Mutating a Nanobody Against a UspA Domain

The surface covered by the nanobody consisted of a helix, bearing both charged and aliphatic side chains, and two neighboring loops. It belonged to a UspA domain-containing protein from unclassified Chloroflexota. All structures and binding effects described here, however reasonable they seem, were computed and not measured.

Target sequence: MFHHILIGCDGSANAKKALEYAIDFAMHAGAELTVVTAFHRIPDYLGSPQYDDIVARLTLEAQKTAEMAAEQARACGIEKVHVEVLQGSPPECILTVADTRGCDCIVVGSRGLGEMRGLLLGSVSDRLAHHAKVPVLIVK

Starting nanobody sequence: EVKLVESGGGLVQPGGSLRLSCAASGSDFIMTLLGWYRQTPGKQRDLVADILTLGSTSYGDSVKGRFTISRDNTKNTVYLQMNSLKPEDTAVYYCYGGIDEDNVYWGQGTQVTVSS

This is the structural model for those sequences.
């Protein structure tokens, strides 16, 4: 059974459903849970201070998303919940955190906030399915 | 191909209102950042307002309290409600959208004229 589950959260409906499954798995396995929220780098085309303001606001949004997920997991009784908020490409951030923290399972929604309903798999879930070195649960 | 399609500009009297819309078409992705910039002749584009995917907003100082930005992520569309318009608000308004550092888009601009 898994010992350390990573859940990728971006605030989308699919990610919220994926979180429910990740919490259920962690409870039954007695596993640790790491919540990862990543946000894309944006171009510094606008210049400071607009660039700095946008980055700060993206960071805050990601922190709130991750903390809400962690609070939900803790409320369900998961003892060890970790939070990672990173700037970068979400699949690369997820893979890096899974490796760094020794996660043995990755859970994500099939599509994220930035993806239209017509897609079977979003770009993050597709990249993880091709490149992750641990089991990946993709929640529809 | 991704395009930003603007609408809602026009001529209005001082104190009036306009609502601008900008829809992102051709994108498989919801924009991380959507916003409005304006340009008057002889000046650089200035921030009017922007909004992030989860609803965080920022406004230029000269429009705070008068303009409201919002977005509908199901339609990949950003709106700008402009109230209490002044002659100083006369400009070309450009929609701006970005997914990440490599995928940034600008609309063609819509004229807003506030004049008696």
């Amino acid at each position: 059974m898994f010992h350390h589950i990573l859940i990728g959260c971006d605030g989308s409906a699919n990610a919220k459903k994926a979180l429910e499954y990740a919490i259920d798995f962690a409870m039954h396995a007695g596993a640790e849970l790491t919540v990862v929220t990543a946000f894309h780098r944006i171009p510094d085309y606008l210049g400071s201070p607009q660039y700095d303001d946008i980055v700060a606001r993206l960071t805050l949004e990601a922190q709130k998303t991750a903390e809400m997920a962690a609070e939900q997991a803790r409320a369900c009784g998961i003892e060890k919940v970790h939070v990672e908020v990173l700037q970068g490409s979400p699949p690369e951030c997820i893979l890096t955190v899974a490796d760094t923290r020794g996660c043995d399972c990755i859970v994500v929604g099939s599509r994220g906030l930035g993806e239209m309903r017509g897609l079977l798999l979003g770009s993050v879930s597709d990249r993880l399915a091709h490149h992750a070195k641990v089991p990946v649960l993709i929640v529809k | 191909e991704v395009k930003l399609v603007e609408s809602g500009g026009g001529l209005v009297q001082p104190g009036g209102s306009l609502r601008l819309s900008c829809a992102a078409s051709g994108s498989d992705f919801i924009m991380t950042l959507l916003g409005w910039y304006r340009q008057t002749p002889g000046k650089q584009r200035d921030l009017v307002a922007d909004i992030l995917t989860l609803g965080s907003t920022s406004y230029g100082d000269s429009v705070k309290g008068r303009f409201t930005i919002s977005r509908d992520n199901t339609k990949n569309t950003v709106y700008l409600q402009m109230n209490s318009l002044k002659p100083e608000d006369t400009a070309v308004y450009y929609c701006y959208g970005g997914i990440d550092e490599d995928n940034v888009y600008w609309g063609q601009g819509t004229q807003v004229t506030v004049s008696s």

Residues are numbered sequentially along each chain, without an antibody numbering scheme. In the starting complex, the nanobody's CDR2 lay along the target helix around Arg57 and Glu61, CDR1 reached the target loop containing Leu113, and CDR3 met the target loop running from His40 to Leu46. Every mutation was made in the nanobody, and each mutant was compared with the best design so far, called the template.

The Asp28→Tyr mutant was examined for binding, and the predicted result was parity with the template. This CDR1 aspartate had only grazed the target's Gly114, Glu115 and Leu119, whereas tyrosine rested against its Met116. The new contact, at the edge of the site, apparently added little, and the template was retained.

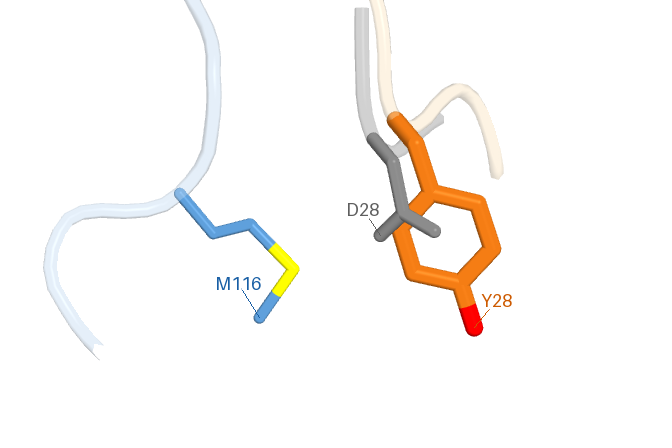
Asp28→Tyr beside the target's Met116, with the old side chain in gray, the new one in orange and the target in blue. These views use one predicted model apiece and draw its polar contacts as dashes; the text counts only contacts that most of the models share.

By the model's reckoning, the Tyr96→Phe mutant was about as good a binder as the template. Tyrosine, at the base of CDR3, had leaned on the target's Leu46, and phenylalanine leaned on the adjacent Tyr45 instead. The hydroxyl group thus seemed dispensable, but removing it offered no advantage, and tyrosine stayed.

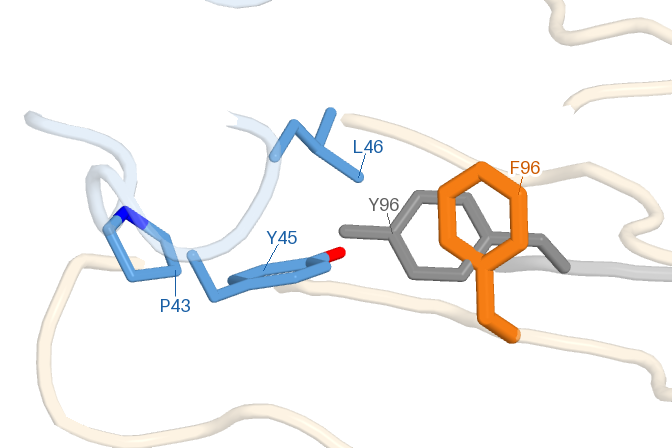
Tyr96→Phe with the target's Pro43, Tyr45 and Leu46.

Upon Phe29→Val, the complex was predicted to form about as readily as before. The CDR1 phenylalanine had lain against the target's Glu115 and Ser123. The smaller valine gave up those contacts and made a main-chain hydrogen bond with the target's Gly114. An aromatic ring did not appear essential here, though the template remained unchanged.

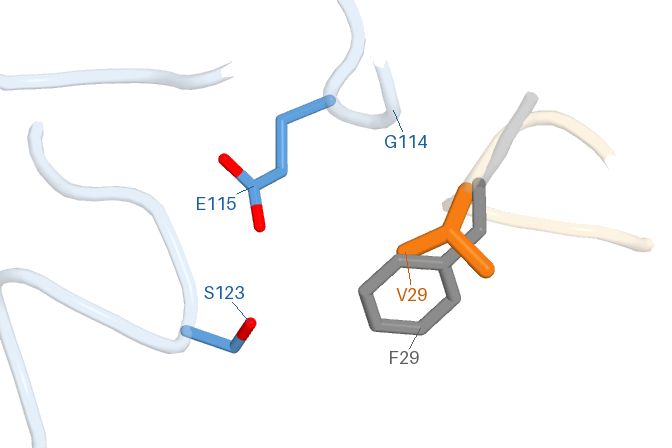
Phe29→Val with the target's Gly114, Glu115 and Ser123.

Phe29→Leu was modeled next, and it appeared to leave binding essentially unaffected. Leucine kept the contact with the target's Glu115 and touched Gly114 in place of Ser123, while the nanobody's Ser56 lost its packing against the target's Glu61. Like valine, leucine merely exchanged one nonpolar group for another beside largely polar partners, and it was not adopted.

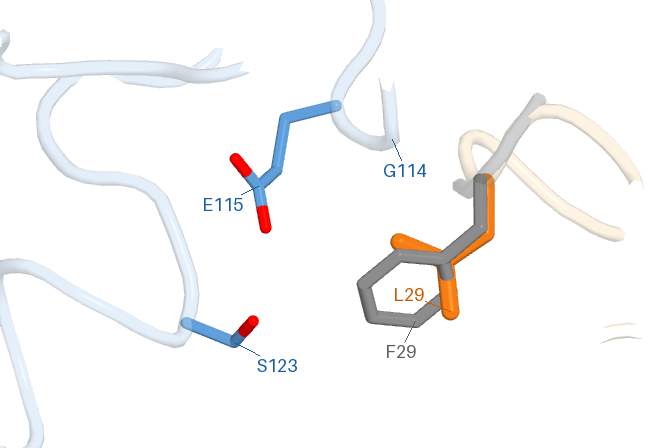
Phe29→Leu with the target's Gly114, Glu115 and Ser123.

For the double mutant Leu52→Ile and Thr57→Asp, both in CDR2, the computed result was a gain in binding over the template. Isoleucine met the same target residues as leucine had, Arg57, Leu58 and Glu61, and aspartate, like threonine, only brushed the target's Arg57. Elsewhere, the nanobody's Phe29 and Tyr96 lost contact with the target's Glu115 and Leu46, respectively. These contacts did not explain the gain. A β-branched side chain might have fitted the helix better, or the added negative charge might have attracted the arginine from a distance, but the effects could not be separated. Both mutations entered the template.

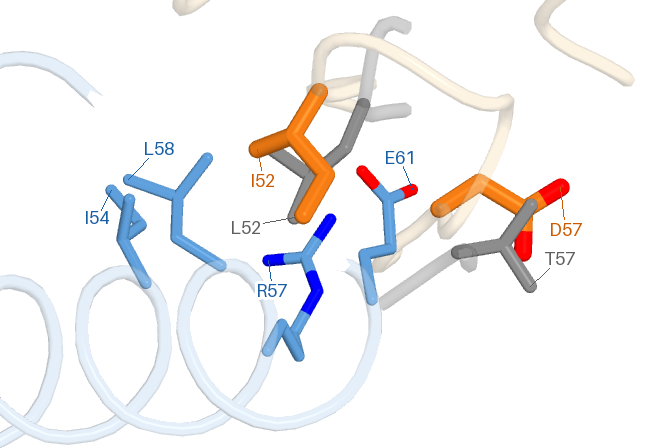
Leu52→Ile and Thr57→Asp with the target's Ile54, Arg57, Leu58 and Glu61.

The mutant combining Asp28→Ser and Ile51→Leu was, according to the model, a far weaker binder than the template. It could not be placed reliably on the target and was discarded. Neither original residue had made much contact: Asp28 skimmed the target's Glu115 and Met116, and Ile51, in CDR2, skimmed its Arg57. So large a loss suggested an indirect effect, perhaps on loop shape, although neither mutation could be singled out.

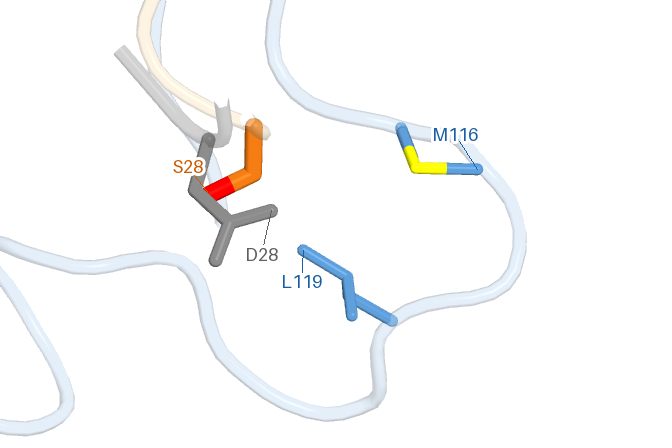
Asp28→Ser, laid onto the template's pose, with the target's Met116 and Leu119.

With Ile99→Val, the modeled complex formed about as readily as the template's. Both side chains at this CDR3 position had only glancing contact with the target's His40 and Arg41. Shortening a side chain so little engaged would be expected to matter little, and isoleucine was kept.

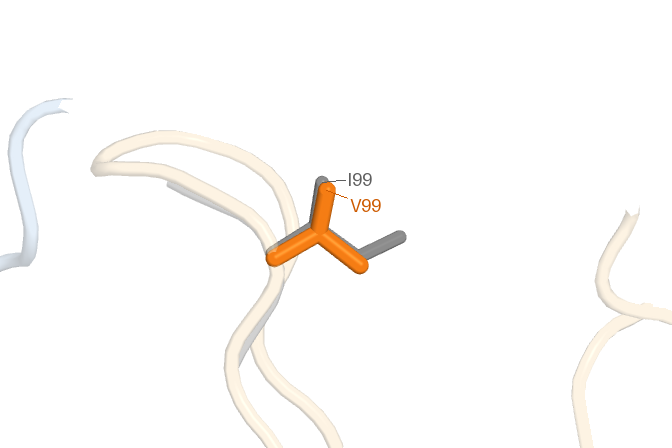
Ile99→Val, with no target residue near enough to be drawn.

Ile51→Leu was then modeled together with Ser56→Ala, and the pair appeared to impair binding severely. No dependable pose emerged, and the template stood. The nanobody's Ser56 had hydrogen-bonded to the target's Arg57 through its hydroxyl, and to Arg57 and Glu61 through its backbone. Alanine has no hydroxyl, which could have contributed. However, both mutants carrying Leu51 had now suffered large losses, casting suspicion on that substitution even though it was not tested alone. Ile51 may have supported the conformation of CDR2.

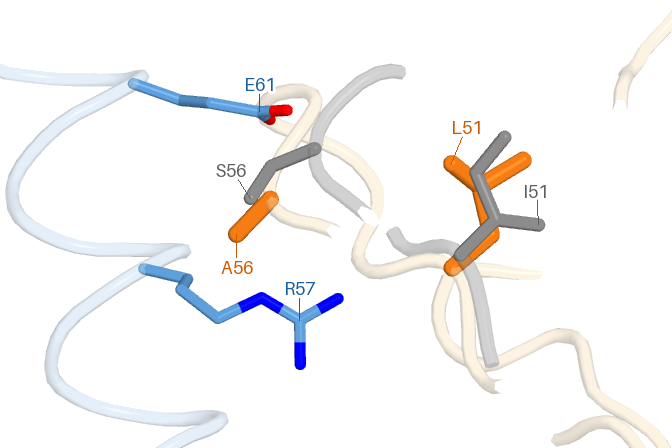
Ser56→Ala and Ile51→Leu, laid onto the template's pose, with the target's Arg57 and Glu61.

When binding of the Asp50→Glu mutant was examined, the prediction was a large loss relative to the template. In CDR2, Asp50 had formed a salt bridge with the target's Arg57 and a hydrogen bond with its Gln50. Glutamate preserved the charge, yet the model found no convincing arrangement for the complex. Its extra methylene group probably displaced the carboxylate from a closely fitted position, a reminder that a conservative substitution need not be harmless. Aspartate was retained.

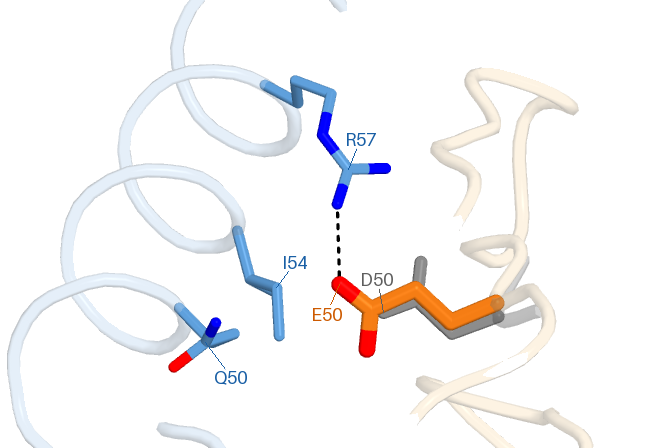
Asp50→Glu with the target's Gln50, Ile54 and Arg57.

By the model's estimate, the Phe29→Asp mutant was a stronger binder than the template. Where phenylalanine had simply rested against the target's Ser123, aspartate formed a hydrogen bond with it. The carboxylate also came near the like-charged Glu115 of the target, a repulsion that the new bond presumably outweighed. This reading fitted the earlier valine and leucine mutants, whose side chains could make no such bond and brought no gain. Asp29 was carried forward.

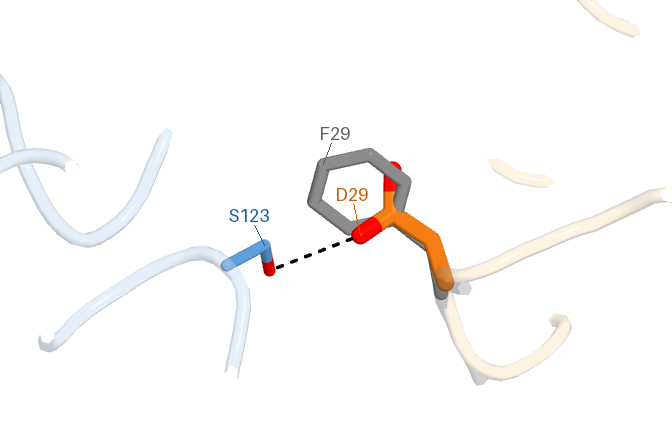
Phe29→Asp with the target's Ser123.

Following Ile30→Leu, the complex was computed to form with about the same ease. Either isomer at this CDR1 position lay against the target's Leu113. That hydrophobic contact seemed indifferent to where the side chain branched, and the template kept isoleucine.

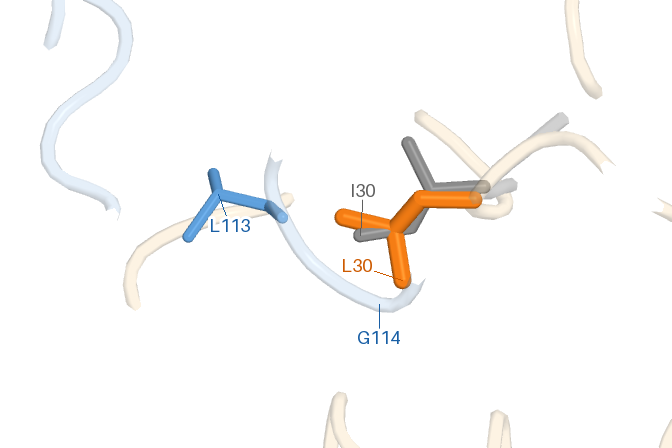
Ile30→Leu with the target's Leu113 and Gly114.

The next mutation modeled was Gly98→Phe, and it appeared to enhance binding. Glycine, lacking a side chain, had made no lasting contact from this CDR3 position. The phenyl ring settled against the target's Ile42 and Pro43, while the nanobody's Glu101 ceased to touch Pro43 and its Ser56 drew away from the target's Glu61. Covering nonpolar surface with an aromatic ring probably more than repaid those losses. Phe98 joined the template.

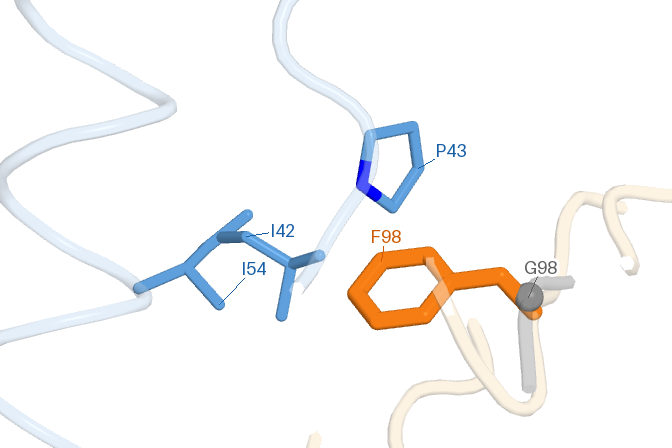
Gly98→Phe with the target's Ile42, Pro43 and Ile54.

Binding of the mutant carrying Ile52→Leu and Ser56→Thr was examined, and the predicted result was a loss relative to the template. The restored leucine touched the same helix residues as isoleucine. Threonine lacked serine's side-chain hydrogen bond to the target's Arg57, but gained hydrogen bonds and packing with its Glu61. Meanwhile, the nanobody's Thr53 and Gly55 lost their hydrogen bonds to Glu61, and Thr53 came to rest on the target's Leu113. The new contacts apparently did not compensate for the disturbed network, and the pair was rejected.

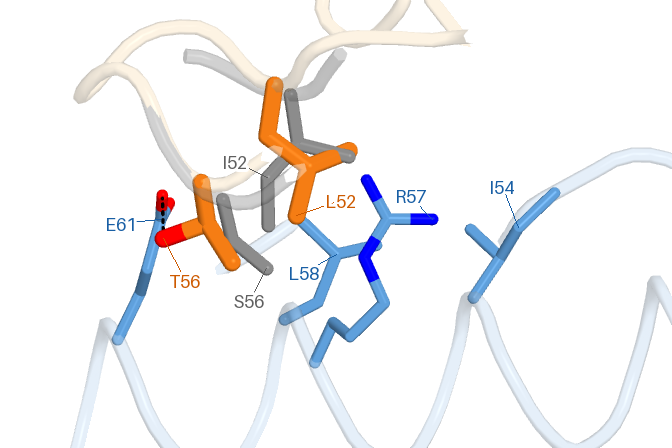
Ile52→Leu and Ser56→Thr with the target's Ile54, Arg57, Leu58 and Glu61.

The model judged the mutant with Ile52→Leu and Ser56→Ala a weaker binder than the template. Leucine again kept the same partners, while alanine retained only the backbone hydrogen bond to the target's Arg57. The nanobody's Thr53 once more traded its bond to the target's Glu61 for contact with Leu113. Because this mutant and the preceding one both restored leucine and replaced serine, either change could have caused the losses. Ala56 did allow a bound pose here, strengthening the suspicion about Leu51 in the earlier pairing. The template was unchanged.

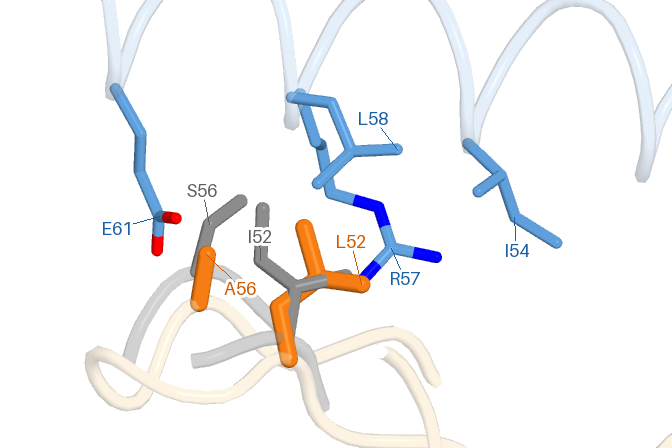
Ile52→Leu and Ser56→Ala with the target's Ile54, Arg57, Leu58 and Glu61.

Upon Asp50→Arg and Leu54→Ala, the complex was predicted to form far less readily. No credible pose was obtained, and the mutant was set aside. Arginine put a long, positive side chain where aspartate had paired with the target's Arg57, and alanine removed the bulk with which the nanobody's Leu54 had covered the target's Glu61 and Leu113. Either could have been damaging, although the glutamate mutant had already shown how sensitive the nanobody's position 50 was.

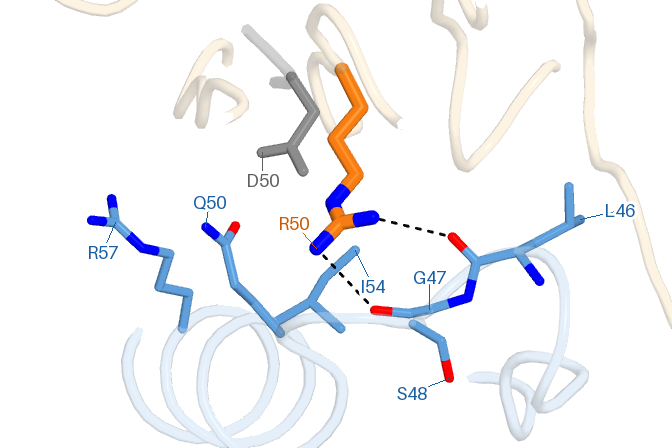
Asp50→Arg with the target's Leu46, Gly47, Ser48, Gln50, Ile54 and Arg57.

The best design overall therefore carried Phe29→Asp, Leu52→Ile, Thr57→Asp and Gly98→Phe. It was predicted to bind far better than the starting nanobody, with a confidently modeled interface.

Final nanobody sequence: EVKLVESGGGLVQPGGSLRLSCAASGSDDIMTLLGWYRQTPGKQRDLVADIITLGSDSYGDSVKGRFTISRDNTKNTVYLQMNSLKPEDTAVYYCYGFIDEDNVYWGQGTQVTVSS

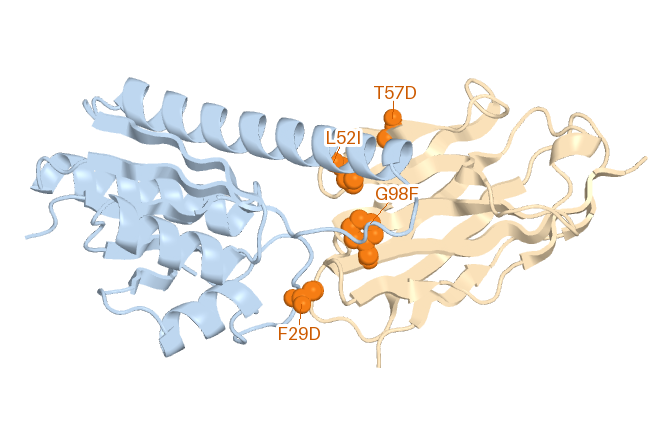
The final complex, with the target in pale blue, the nanobody in pale orange and the side chains that differ from the start as orange spheres.

The predictions favored a binder anchored on the target helix through CDR2. The target's Arg57 was best met by a short acidic side chain, Asp50, and a small hydroxyl, Ser56, while its Glu61 took hydrogen bonds from Thr53 and the backbone of Leu54 and Gly55. Ile52, lying across the helix, and Asp57 were favored as a pair. On the flanks, the predictions preferred an aromatic ring at nanobody position 98 over the target's Ile42 and Pro43, and a hydrogen-bonding aspartate at position 29 facing its Ser123. Aliphatic side chains at nanobody positions 30 and 54 covered the target's Leu113, and modest changes at positions 30, 96 and 99 were tolerated. The predictions argued against lengthening Asp50 and, less directly because these changes came in pairs, against reversing its charge, trimming Leu54, placing leucine at position 51, or replacing Ile52 and Ser56 together.